# Side-chain swaps in an antibody Fv against RutC

The Fv covers a mostly helical patch of the aminoacrylate peracid reductase RutC, where lysines and glutamates sit among polar and aromatic side chains beside a short loop. All structures and binding outcomes here are computational predictions, and none comes from an assay.

Target sequence: MSTTPTADDNGITRYGVAGGTGQGGSHMPFARAVAADGWLHVSGQVPMENGEVVEGGIVTQSHKAIQQVLAILKEAGYGPEHVVRCGVWLDDARDFASFNKVFKEYFGENPPARACVQSSLVVDAKVEVDCIAYKRPHAAPANAG

Starting design: VH: EVQLVQSGAEVKKPGASVKVSCKASGYTFTDLDIYWVRQAPGQGLEWIGEIDDGTDLINFNEKFKSRATLTVDTSTSTAYLELSSLRSEDTAVYYCARGPSKKYWGQGTLVTVSS VL: DIQMTQSPSSLSASVGDRVTITCKASQNISNVAAWFQQKPGKAPKGLIYSTSLLQSGVPSRFSGSGSGTDFTLTISSLQPEDFATYYCQQHSEDTSTFGQGTKVEIK

HC and LC mark the binder's heavy and light chains, numbered sequentially along each chain. Initially, HC D31, D33, E50 and D52 form salt bridges with the target's K101 and K104, while the LC covers target T60, H63, Q67, E105 and Y106.

## Variant 1: LC S52->D

LC S52, in CDR-L2, has no steady contact with RutC. With aspartate there, the design is a better predicted binder and becomes the running best.

The aspartate finds no steady partner either, while HC D33 loses its salt bridge to target K104 and LC Y49 leaves target E105. These contacts don't explain the gain.

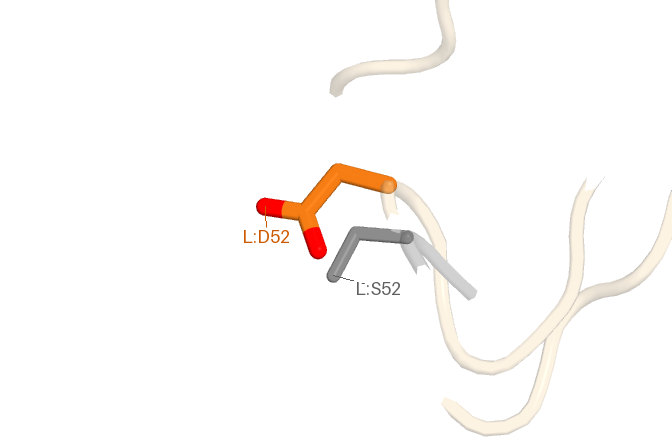
LC S52->D, with the old side chain gray and the new one orange; target residues, blue in other close-ups, are too distant to be drawn. Only one of the repeated predictions is pictured each time, with dashes for its possible hydrogen bonds; only those that persist from model to model count as bonds in the text.

## Variant 2: HC S101->R and LC S30->N

HC S101 in CDR-H3 has no lasting target contact, and LC S30 in CDR-L1 makes a backbone hydrogen bond to target Q67. The pair ranks higher, and both swaps are carried forward.

The arginine forms a salt bridge with target E109 and hydrogen-bonds to the backbone of target Y106. The asparagine keeps the Q67 bond and rests against target T60. Either added reach could be responsible.

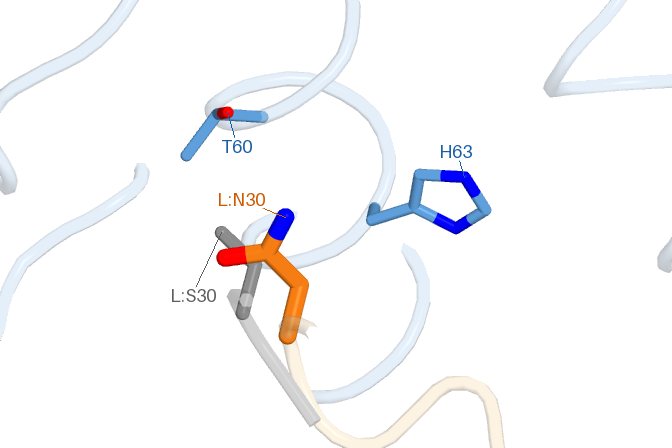
LC S30->N beside target T60 and H63.

## Variant 3: HC L32->Y

HC L32, in CDR-H1, makes no steady target contact. Tyrosine is predicted to impair binding and is dropped.

It does hydrogen-bond to the backbone of target G108, and HC D33 gains a salt bridge to target K101. However, HC D31 trades its salt bridge with target K104 for a backbone hydrogen bond, and HC L57 leaves K101. The bulkier ring may disturb the loop.

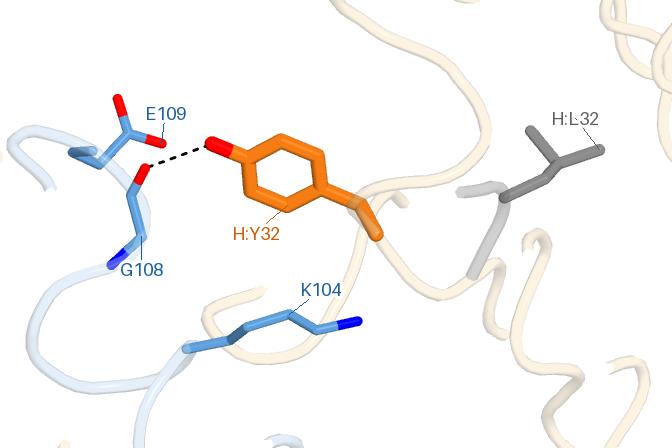
HC L32->Y near target K104, G108 and E109, with the old binder overlaid on the new pose.

## Variant 4: HC R101->N and LC N31->W

HC R101 engages target Y106 and E109, while LC N31 in CDR-L1 only grazes target Q67. This variant is a far poorer predicted binder and is discarded.

It cannot be placed reliably on RutC. Tryptophan might crowd the helix carrying Q67, but the two swaps' effects can't be separated.

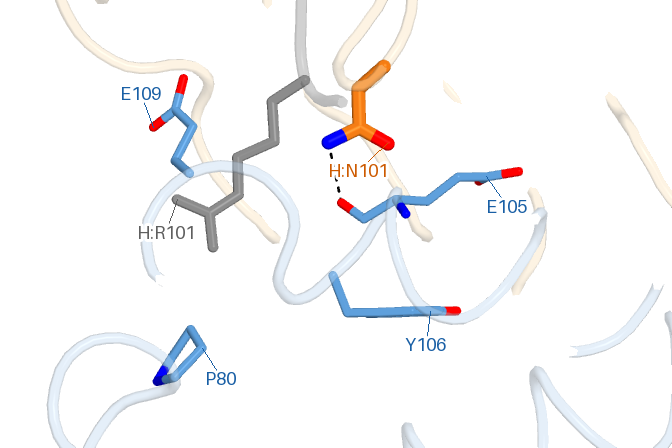
HC R101->N with target P80, E105, Y106 and E109.

## Variant 5: HC R101->P

This swap alone removes the arginine's bonds to target Y106 and E109. The variant ranks about level, so the running best stands.

Proline just brushes target E105, and LC N30 loses contact with target T60. The arginine's bonds therefore look dispensable in this background.

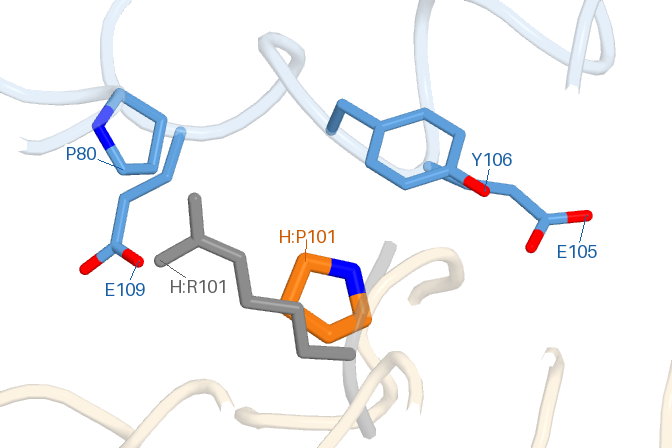
HC R101->P with target P80, E105, Y106 and E109.

## Variant 6: LC Y49->A

LC Y49 is a framework residue in faint contact with target P80. Alanine leaves predicted binding essentially unchanged and is not adopted.

It has no steady target contact, so the ring probably contributes little here.

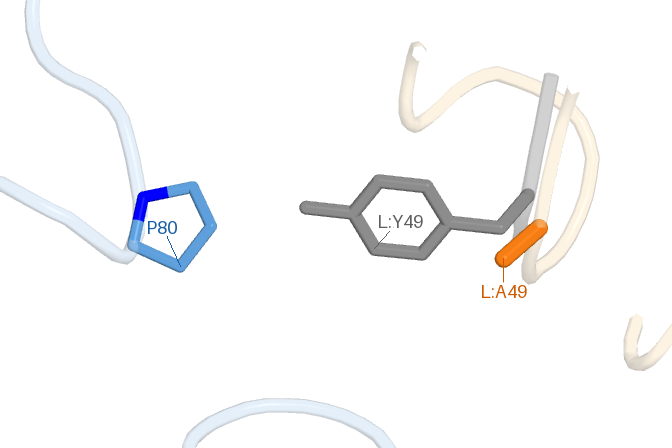
LC Y49->A near target P80.

## Variant 7: LC V32->H

LC V32, in CDR-L1, sits against target H63. Histidine underperforms badly in silico, and valine stays.

No dependable binding pose emerges. A larger, polar ring plausibly fails to fit where a compact hydrophobic group meets the helix.

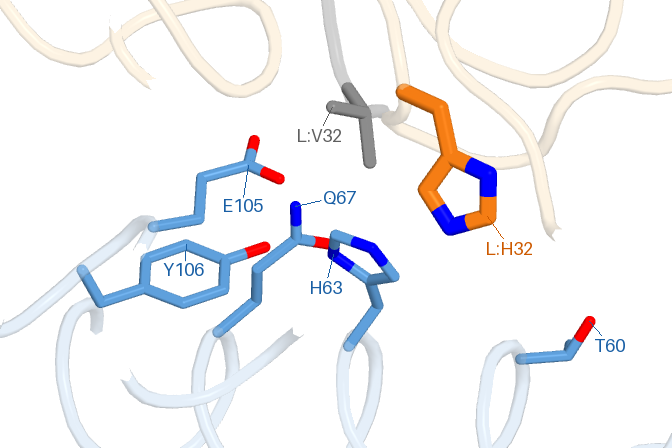
LC V32->H among target T60, H63, Q67, E105 and Y106.

## Variant 8: HC P100->Y

HC P100, in CDR-H3, lies against target E105 and G108. Tyrosine is predicted to improve binding greatly, making this the running best.

The ring rests on target K104 and G108. HC T28 and F29 now reach target P111, and HC D33 gains a salt bridge to target K101. Two salt bridges go: HC R101 to target E109, and LC D52 to target K74, which had formed along the way. A flat ring likely suits the lysine's aliphatic stem and the backbone exposed at glycine.

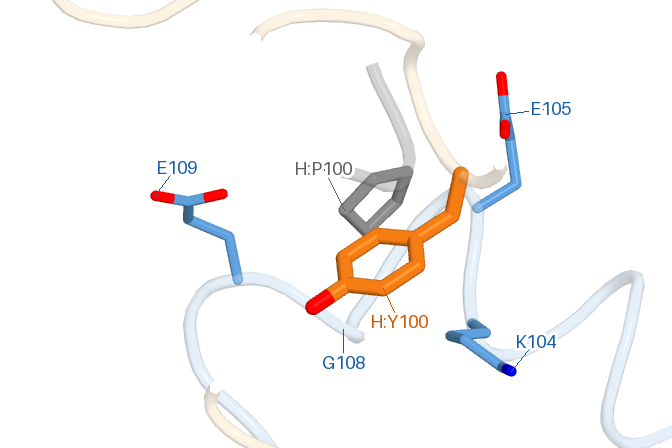
HC P100->Y with target K104, E105, G108 and E109.

## Variant 9: HC L32->Y

HC L32 still has no steady target partner, but this time the swap is made alongside HC Y100. The variant ranks far lower and is set aside.

Its placement on RutC is uncertain. The two tyrosines may compete for space near target G108.

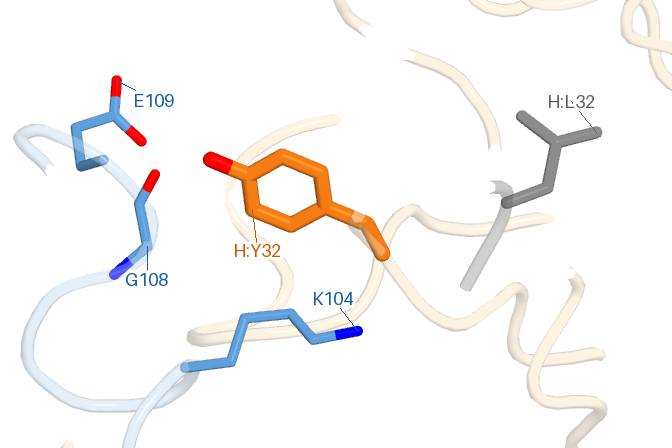
HC L32->Y near target K104, G108 and E109, overlaid on the earlier design's pose.

## Variant 10: HC G54->E and HC Y100->P

HC G54 in CDR-H2 has no steady target contact, whereas HC Y100 covers target K104 and G108. Together the swaps are expected to hurt severely, and neither is kept.

The glutamate only skims K104, and proline meets target G108 and E109. Salt bridges to target E109 and K74 return, but the target P111 contacts and HC D52's bridge to target K101 disappear. Either swap could be at fault.

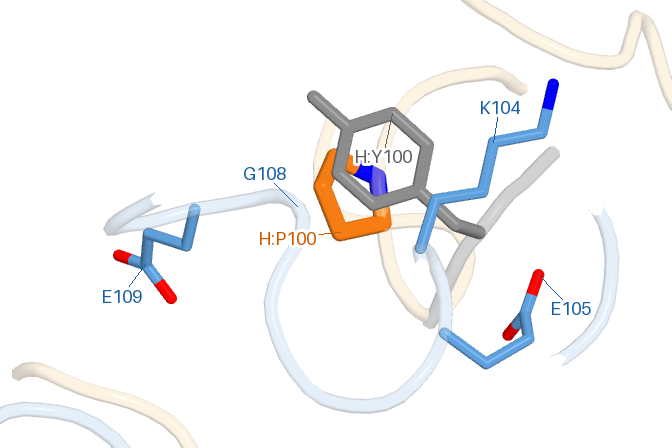
HC Y100->P with target K104, E105, G108 and E109.

## Variant 11: HC G54->E

Here only the non-contacting glycine changes. The result is a much poorer predicted binder, so glycine remains.

The glutamate finds no steady partner, and the contacts with target P111 and HC D52's bridge to target K101 vanish again. Glycine may permit a turn that positions the neighboring acids, or another negative charge may repel them.

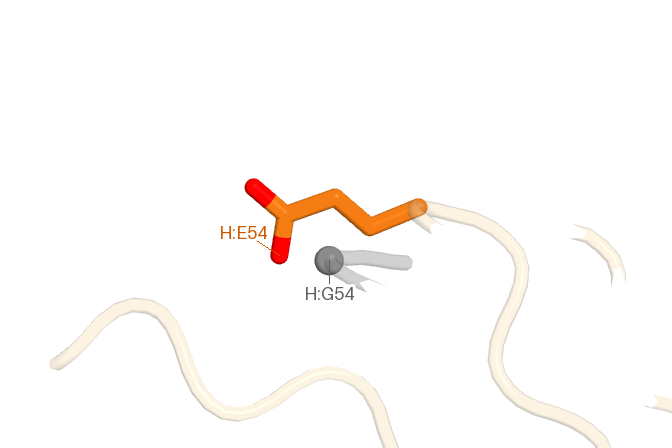
HC G54->E, with no target residue near enough to draw.

## Variant 12: HC L32->Y and HC G54->E

Neither original residue touches RutC steadily. The combination underperforms by a wide margin in silico and is dropped.

The tyrosine grazes target K104, and the glutamate remains unpaired. HC Y100 adds contact with target E105, but the target P111 contacts and HC D33's bridge to K104 are lost. Neither swap appears to rescue the other.

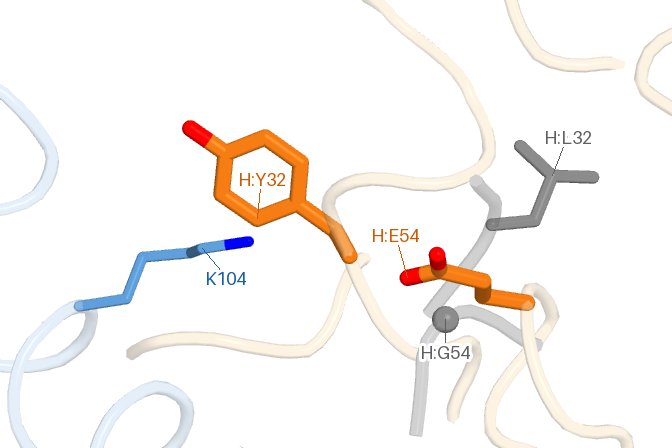
HC L32->Y and HC G54->E with target K104, the old binder overlaid on the new pose.

## Variant 13: HC L32->Y and LC A33->L

Like HC L32, LC A33 in CDR-L1 lacks a steady target contact. Enlarging both is predicted to impair binding sharply, and the running best holds.

No trustworthy pose results. The tyrosine alone did the same, so the LC leucine's effect is unknown.

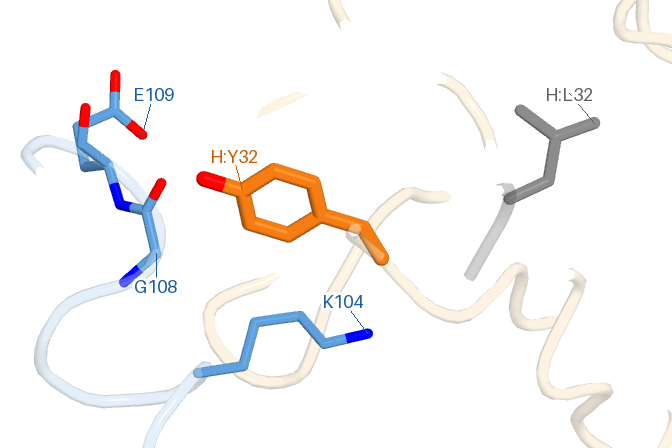
HC L32->Y near target K104, G108 and E109, overlaid on the earlier design's pose.

## Variant 14: HC Y100->P and LC S92->G

HC Y100 lies over target K104 and G108, and LC S92 in CDR-L3 lightly touches target V59 and H63. The pair ranks lower and is not carried forward.

Proline contacts target E105, and glycine has no steady partner. HC R101 and LC S56 pick up target E109, but the target P111 contacts and HC D33's bridge to target K101 go. Losing the ring is the likelier cause, given variant 8, though the glycine may contribute.

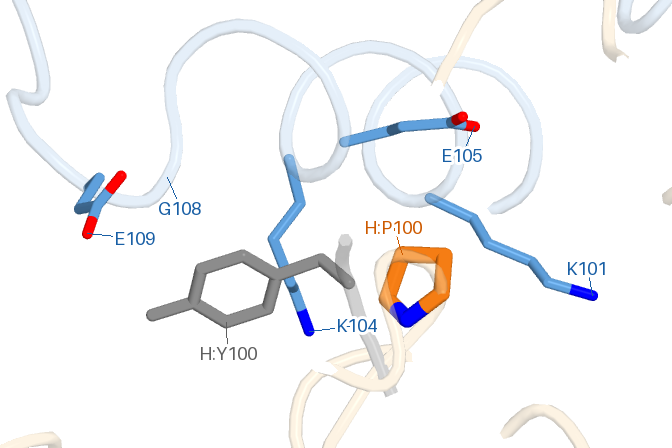
HC Y100->P with target K101, K104, E105, G108 and E109.

## Variant 15: HC L32->Y and HC D56->G

Neither HC L32 nor HC D56, in CDR-H2, contacts RutC steadily. These swaps are expected to hurt greatly and are rejected.

The complex cannot be modelled with confidence. The tyrosine could account for that, leaving the glycine's role unresolved.

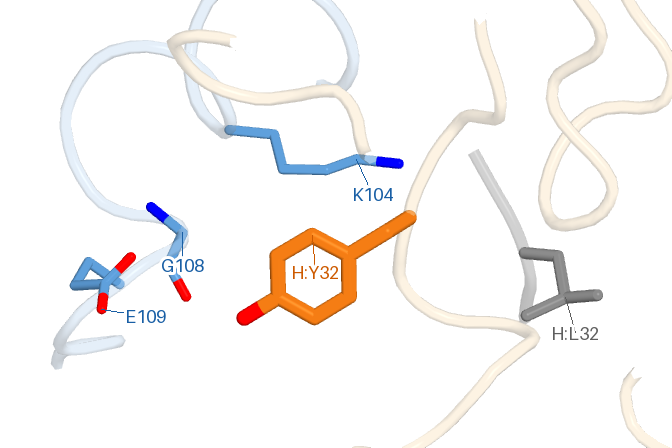
HC L32->Y near target K104, G108 and E109, overlaid on the earlier design's pose.

## What the predictions favor against RutC

The overall best is variant 8, carrying LC S30->N, LC S52->D, HC P100->Y and HC S101->R. It is a far better predicted binder than the start, with a confidently modelled interface.

Final design: VH: EVQLVQSGAEVKKPGASVKVSCKASGYTFTDLDIYWVRQAPGQGLEWIGEIDDGTDLINFNEKFKSRATLTVDTSTSTAYLELSSLRSEDTAVYYCARGYRKKYWGQGTLVTVSS VL: DIQMTQSPSSLSASVGDRVTITCKASQNINNVAAWFQQKPGKAPKGLIYSTDLLQSGVPSRFSGSGSGTDFTLTISSLQPEDFATYYCQQHSEDTSTFGQGTKVEIK

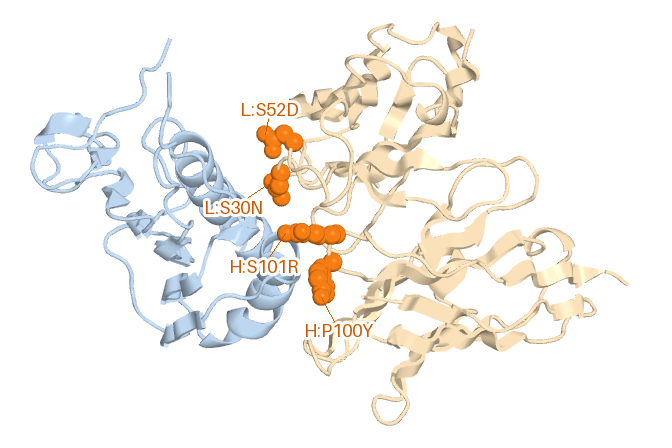
The final complex, with the target pale blue, the binder pale orange and the changed side chains as orange spheres.

The predictions favor carboxylates at HC D33, E50 and D52 around the target's K101 and K104. They also favor an aromatic ring at HC 100 over target K104 and G108, the largest gain from one swap, with HC T28 and F29 covering target P111. HC R98, K103 and Y104 supply positive charges and a hydrogen bond to target E109, while HC 101 looks more tolerant.

On the LC, the modelled interface uses compact V32 against target H63, polar N30 and E93 at target T60, and S50 and L53 against target Y106.

Tyrosine at HC 32, glutamate at HC 54 and histidine at LC 32 are best avoided, since each alone is predicted to impair binding. The first two replace residues with no steady target contact, so a position that seems idle may still be shaping a binding loop.